Designing a nanobody against a DUF3467 protein

The target is a DUF3467 domain-containing protein from Spirochaetota, possibly just one domain of it. The site lies mostly on beta strands, with a few loop residues, and mixes hydrophobic side chains with charged ones.

Target sequence: MKLHSIDQIVKKDIPLQYRNEYSAVGDIELSQGEKSRIPIVFSVEMEPSGNLKINVKVLERISYPLLPVIRALKEEIKQLQHEGKLL

Starting nanobody: QVQLVESGGGLVQAGGSLRLSCAASGSTFSTNIMGWYRQAPGKQRDFLAVINSGGSTLYADSVKGRFTISRDNAKNTAYLQMNSLKVEDTAVYYCAAFSIYDPVFDYWGQGTQVTVSS

Modelled complex:
Amino acid sequence: MKLHSIDQIVKKDIPLQYRNEYSAVGDIELSQGEKSRIPIVFSVEMEPSGNLKINVKVLERISYPLLPVIRALKEEIKQLQHEGKLL
Amino acid sequence: QVQLVESGGGLVQAGGSLRLSCAASGSTFSTNIMGWYRQAPGKQRDFLAVINSGGSTLYADSVKGRFTISRDNAKNTAYLQMNSLKVEDTAVYYCAAFSIYDPVFDYWGQGTQVTVSS
Repeated sequence: MKLHSIDQIVKKDIPLQYRNEYSAVGDIELSQGEKSRIPIVFSVEMEPSGNLKINVKVLERISYPLLPVIRALKEEIKQLQHEGKLL
Repeated sequence: QVQLVESGGGLVQAGGSLRLSCAASGSTFSTNIMGWYRQAPGKQRDFLAVINSGGSTLYADSVKGRFTISRDNAKNTAYLQMNSLKVEDTAVYYCAAFSIYDPVFDYWGQGTQVTVSS
């Protein structure tokens, strides 16, 4: 499994300054060489410690174990936040 | 607890339109995200669309351009406008409410049958 990108990121306007919610599409390559565009929703919350709390929900059934997919998505979301690309 | 009640299903000829409604009631930590799914006989349940409380939408490729999800936040109700219906759209359509803050709790309606005849 390889995560290529998280595309079509749309930010939800909410009144909370420390937490943002998004919908997006994960562009993922599964172990059988199958490419899949997976609808996701996620949140990014900045804790007082400076650590990020990220929750991700995959909205479509996939033919691959979910935990590695969620872990890869969280890692990419952390990187996008660090780069200022989750506006 | 959240309760979801779908309505608006029925029999329609190919090329026709239907509008589904999903009324959400009760308190919930996750009514911010509403979704539609469908399940044809002998098939897995398929994602169709989601809409967040701010109105942002995401569609499955198979229905993009034909189906439109919307919501009325004052009524806590989601809608699915289905146009240009095809026989392969025949399925039980389910409304869902999601929480990204508590992944254990997803709420589902009982479903409404949509049958598209040729």

Every structure and change in binding described here is a prediction, and none has been measured. Numbering is sequential along each chain, with no antibody scheme, and residues belong to the nanobody unless marked as the target's.

At the start, CDR3 places I100 against target V41, F42 and S43, while Y101 hydrogen bonds to target E21, and F98 and D106 meet target K57. CDR2 lies along target V10, K12 and V25, and framework residues Y37 and F47 reach target L59. Each mutant is made from and compared with the reference, the best design so far.

What happens when two CDR3 aromatics become asparagine, in F98N and Y101N?

Result: Predicted binding is weaker. In the reference, F98 rests against target K57, and Y101 covers target R19, E21 and S43. The mutant cannot be placed reliably, but asparagine probably offers too little surface to replace one or both rings.

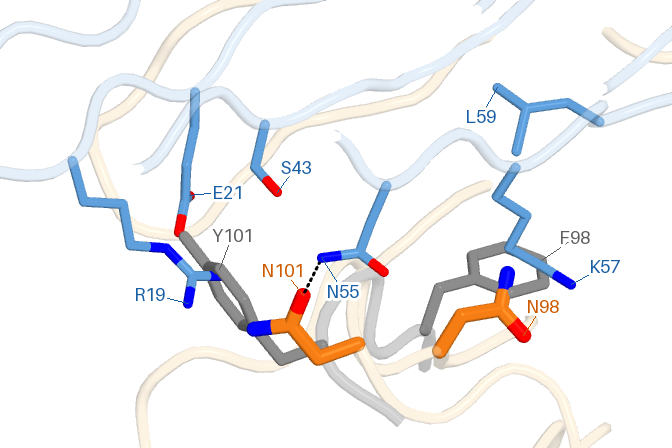
Y101N and F98N near target R19, E21 and K57, with old side chains gray, new ones orange and target residues blue. Throughout, dashed lines are the polar contacts of just the one model drawn; the text counts only contacts that most of the models share.

How does L58W in CDR2 fare together with F98D?

Result: This mutant is less likely to bind, by the model, and its position is uncertain. Tryptophan may crowd the spot where L58 meets target V25 and P39. Aspartate could attract target K57, but gives up the ring that lay against it.

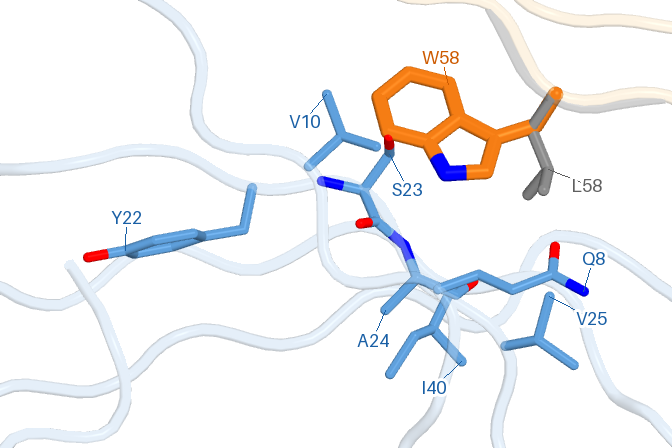
L58W overlaid on the reference pose, near target V10, S23 and V25.

What about Y101F and D106S, both in CDR3?

Result: Predicted binding weakens. Phenylalanine lacks the hydroxyl that can bond to target E21, and serine cannot keep the salt bridge to target K57. Either loss could matter, though no dependable structure emerges.

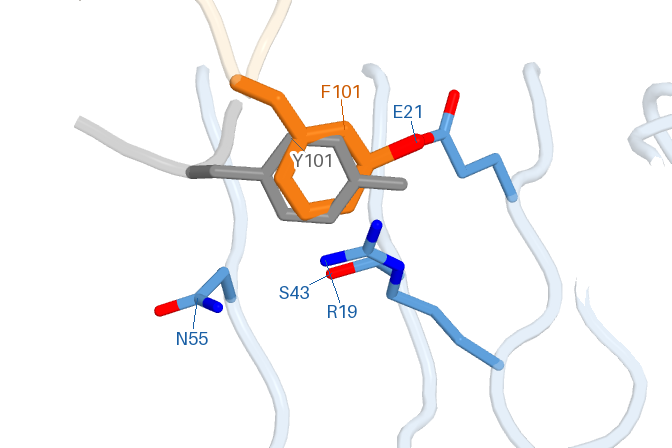
Y101F beside target R19, E21 and S43.

Suppose a negative charge moves from CDR3 to CDR2, through S56D and D106G?

Result: The model finds binding less likely and settles on no clear arrangement. S56 touches target V10, a poor partner for a charge, and glycine removes the salt bridge to target K57.

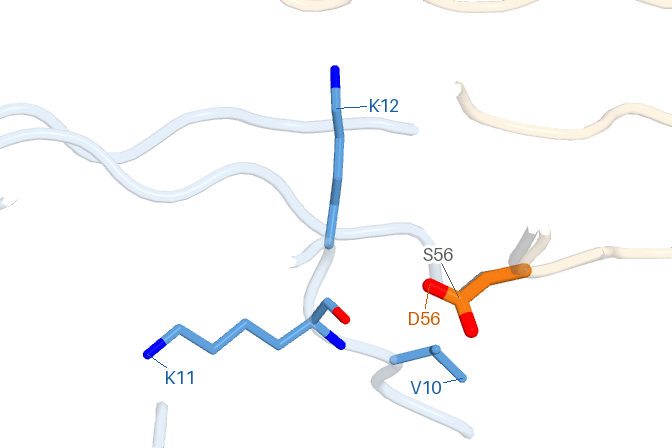
S56D superimposed on the reference pose, by target V10, K11 and K12.

What do S56R and L58N do within CDR2?

Result: They weaken predicted binding. Both original residues meet nonpolar side chains, target V10 for S56 and target V25 and P39 for L58. Strongly polar replacements plausibly suit this surface less, although their contacts are unresolved.

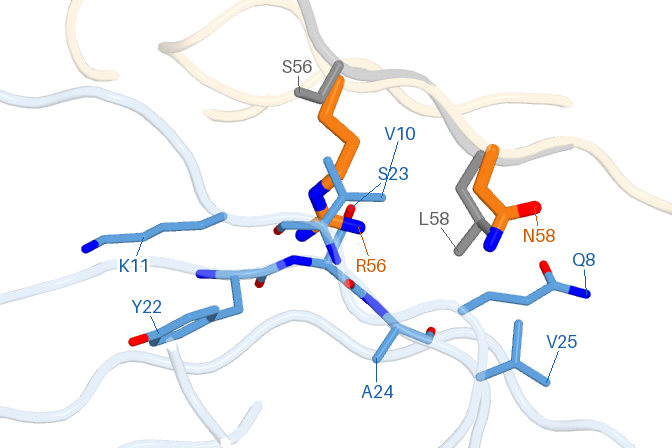
L58N and S56R laid over the reference pose, near target V10, S23 and V25.

How does CDR3 respond to S99D and I100Y?

Result: Binding is expected to be weaker. S99 only grazes target K57, whereas I100 nestles among target E21, V41, F42 and S43. Tyrosine may be too bulky there, but there is no trustworthy pose to check.

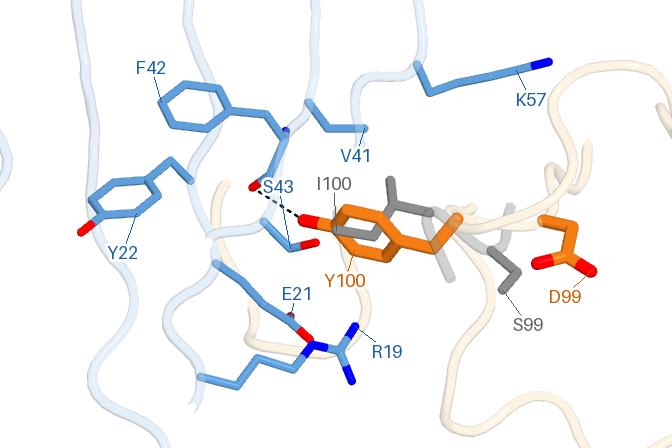
I100Y and S99D with target E21, V41, S43 and K57.

And if S99D is paired with I33L in CDR1?

Result: Predicted binding is much stronger, and this mutant becomes the reference. L33 touches target V41 as isoleucine did, and D99 has no lasting contact. The nanobody shifts, however: S56 and the T57 backbone take over target K12 from N52 and S53, and L58 trades target P39 for S23. Leucine's different branching may encourage this reseating, but the two mutations cannot be separated here.

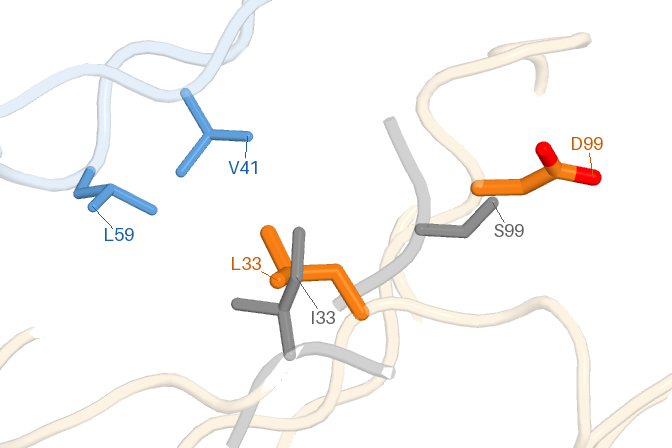
I33L and S99D, shown with target V41 and L59.

What comes of two tyrosines, T57Y in CDR2 and F98Y in CDR3?

Result: By the model, binding is far less likely, with no reliable placement. T57 holds target K12 through its backbone, which a large ring might displace, while Y98 adds a hydroxyl where F98 meets target K57.

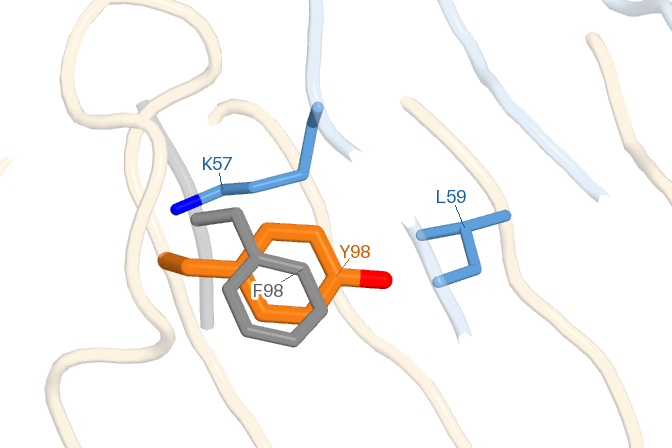
F98Y next to target K57 and L59.

What is the effect of P103L and D106N in CDR3?

Result: Predicted binding is much weaker. P103 lies against target N55, and D106 pairs with target K57. The new geometry is uncertain, but losing proline's rigidity or aspartate's charge could loosen the loop's hold.

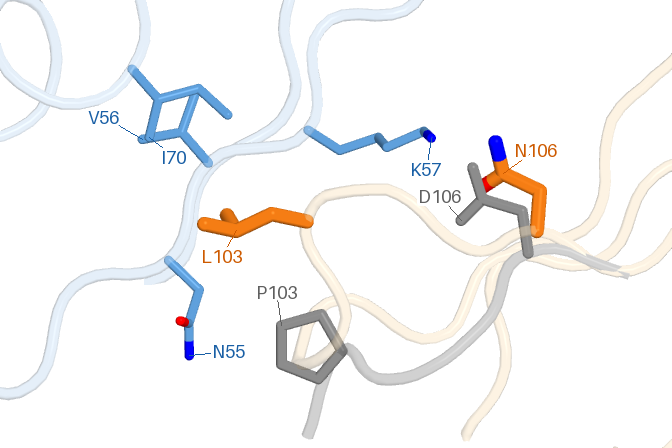
P103L and D106N overlaid on the reference pose, near target N55 and K57.

How do I100V and D106Y compare with the reference?

Result: They give far weaker predicted binding. I100 contacts target V41 and makes a backbone hydrogen bond with target N55, while the shorter valine merely brushes target R19 and N55. Y106 exchanges the salt bridge for a hydrogen bond to the backbone of target V58, and Y101 loses its bond to target E21. New backbone bonds from D99 and D102 to target K57 apparently do not compensate.

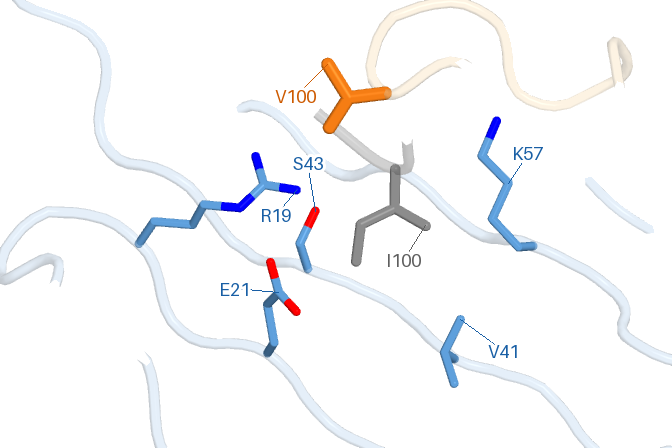
I100V among target R19, E21, V41 and S43.

What if P103L comes with S53Y in CDR2?

Result: Modelled binding is much weaker. S53 scarcely reaches target I14, and P103 leans on target N55. Both replacements add bulk, but without a credible pose the cause stays open.

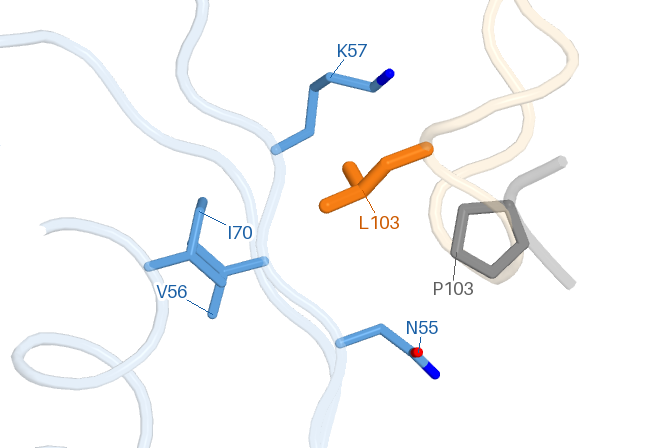
P103L near target N55, V56 and K57.

Where do V50R and S56V take CDR2?

Result: The mutant is far less likely to bind, by the model, and cannot be positioned with confidence. V50 sits against target L59, where a long, charged arginine would probably fit badly. Valine also changes the side chain that meets target K12.

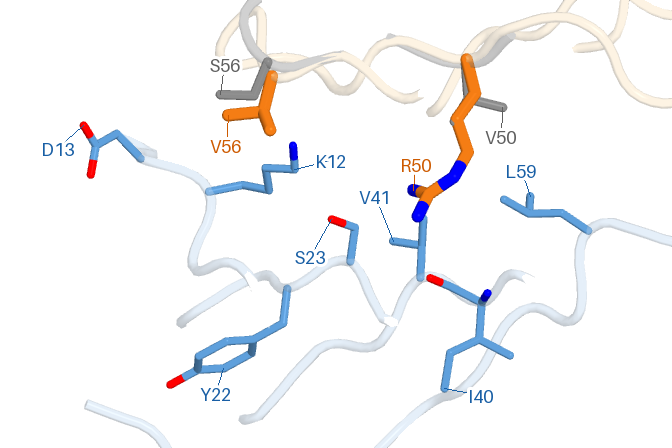
V50R and S56V superimposed on the reference pose, with target K12, V41 and L59.

What follows from the reversion L33I combined with F98R?

Result: Predicted binding falls sharply, and no firm structure emerges. Arginine may be repelled by target K57, which F98 touches, and the reversion beside target V41 may undo the earlier shift.

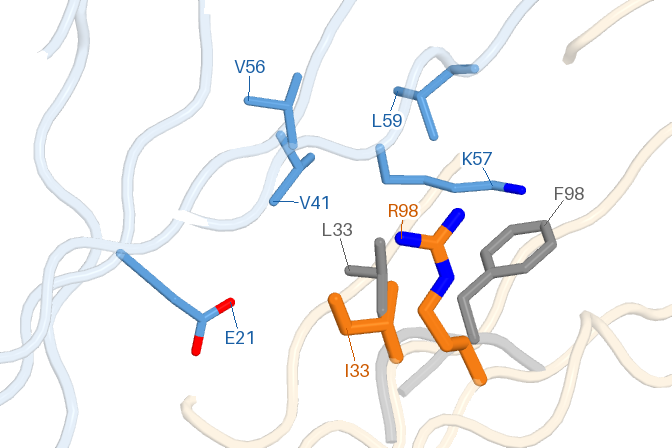
F98R and L33I laid over the reference pose, near target V41, K57 and L59.

How does F98Y do alongside S53D?

Result: Binding is predicted to be much weaker. D53 loses serine's faint contact with target I14, while Y98 reaches target L59 as well as K57. I100 and Y101 lose backbone bonds with target N55 and K53, and P103 moves from target N55 to K57. This rearrangement may cost more than the added packing returns.

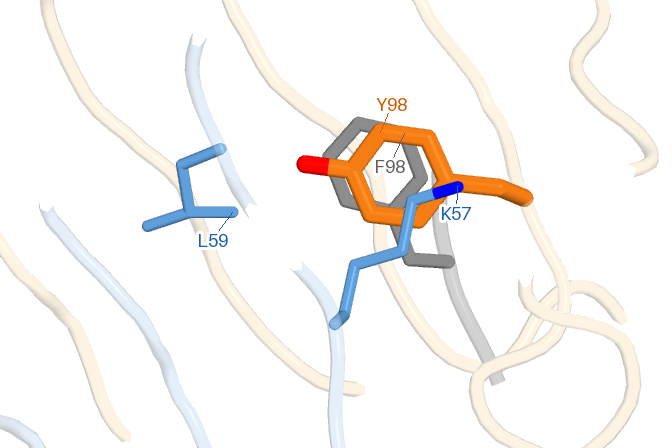
F98Y with target K57 and L59.

What about the modest CDR2 substitutions S56T and T57V?

Result: The model makes binding far less likely. Position 56 moves from target K12 to V10, and V57 loses the backbone bond to target K12, only skimming target S23. CDR3 also lets go of target N55 and K53. Despite some new packing elsewhere, these small changes seem to disturb distant parts of the interface.

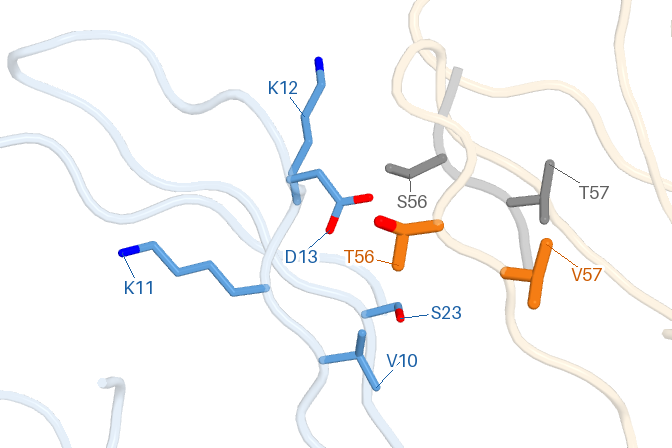
S56T and T57V near target V10, K12 and S23.

How does a pair of arginines, S56R and F98R, fare?

Result: Predicted binding is far weaker. In the reference, S56 lies against target K12 and F98 against target K57, so each mutation brings a positive charge toward a lysine. Repulsion is a plausible cause, though the model offers no dependable structure to confirm it.

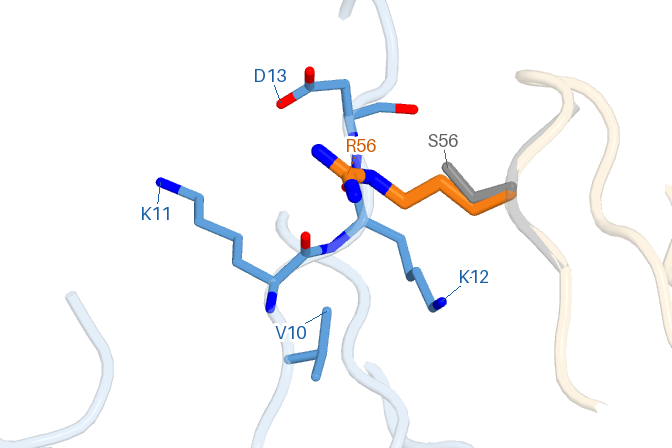
S56R overlaid on the reference pose, near target V10, K11 and K12.

What happens with S56G and the reversion D99S?

Result: Predicted binding is stronger, and both mutations enter the reference. G56 retains only a slight touch on target K12, and position 99 has no steady contact before or after. N32 gains a hydrogen bond to target E21 and Y101 settles against target N55, while earlier CDR3 contacts with target N55 and K53 disappear. Glycine may relax CDR2, but the contacts do not clearly explain the gain.

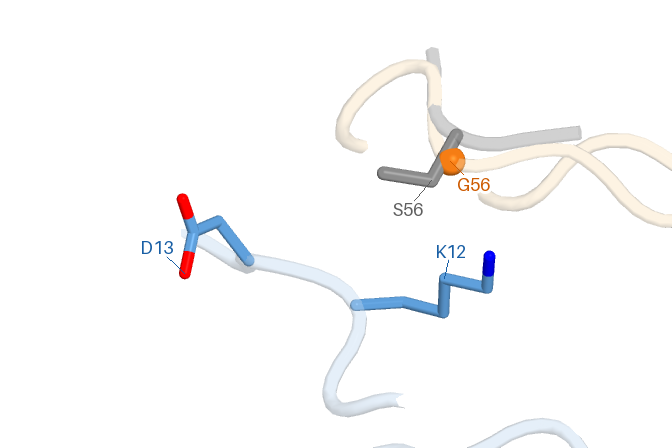
S56G beside target K12 and D13.

How does this reference take T31S in CDR1 with P103L?

Result: Predicted binding is weaker. Neither position holds the target, before or after. N32 loses its bond to target E21 and Y101 leaves target N55, although I100 and Y101 gain other packing, so the effect is probably indirect.

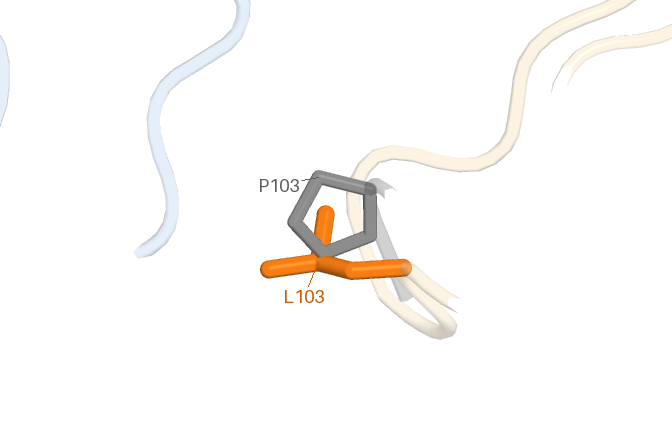
P103L, with no target residue close enough to draw.

What do N32Y in CDR1 and F98I in CDR3 bring?

Result: This mutant is more likely to bind, by the model, and becomes the reference. Y32 gives up the bond to target E21, while I98 keeps target K57 and adds target L59. As the nanobody shifts, F47 gains a backbone bond with target E60, N52 moves from target E21 to K12, and T57 releases target K12. D46 also comes close to the like-charged target E60. Isoleucine may fit this hydrophobic spot well, but reaching target L59 cannot be the whole explanation, since Y98 does so too.

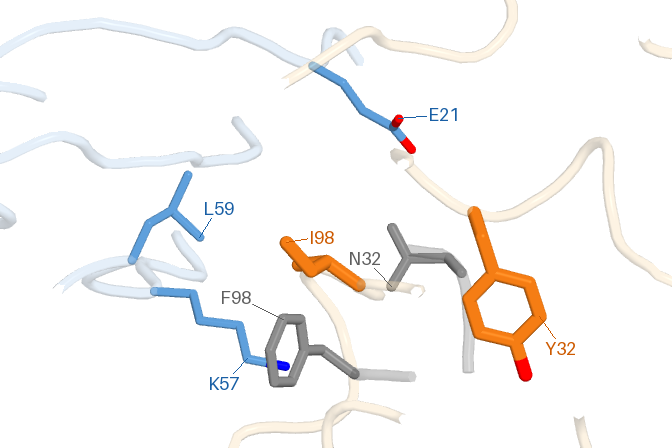
F98I and N32Y, shown with target E21, K57 and L59.

That mutant is the best design overall. It differs from the start by N32Y, I33L, S56G and F98I, its predicted binding is far stronger, and its interface is modelled with confidence.

Final nanobody: QVQLVESGGGLVQAGGSLRLSCAASGSTFSTYLMGWYRQAPGKQRDFLAVINSGGGTLYADSVKGRFTISRDNAKNTAYLQMNSLKVEDTAVYYCAAISIYDPVFDYWGQGTQVTVSS

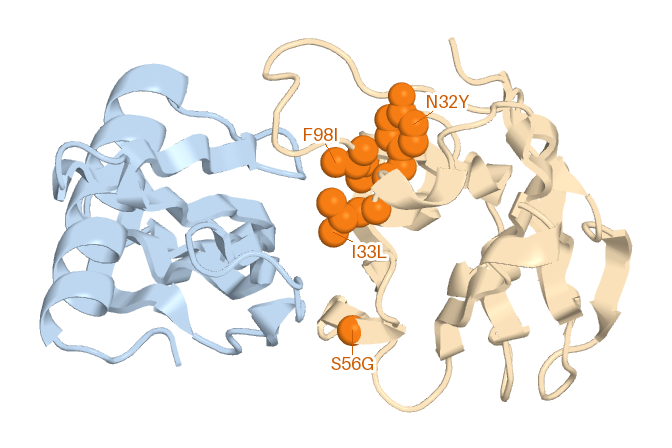
The whole final complex, with the target pale blue, the nanobody pale orange and the side chains that differ from the start as orange spheres.

What, then, does this target want from a binder? Every mutation comes with a partner, so preferences at single positions are inferences. The predictions favor hydrophobic cover across the strands: F47, V50 and I98 on target L59, helped by Y37 and its bond to that residue's backbone, L58 on target V25 and P39, and I100 on target V41 and F42. They also favor keeping the polar anchors, a tyrosine at 101 for target E21 and an aspartate at 106 for target K57, which the CDR3 backbone holds as well. In the final model, S53 bonds to target K12 and D61 pairs with target R37. Leucine at 33 and glycine at 56 both accompany gains in predicted binding.

The predictions disfavor mutants that put arginine near target K12, K57 or L59, a polar or charged group at 98, or anything larger than serine at 56. They likewise go against every tested replacement of L58, I100, Y101, P103 or D106.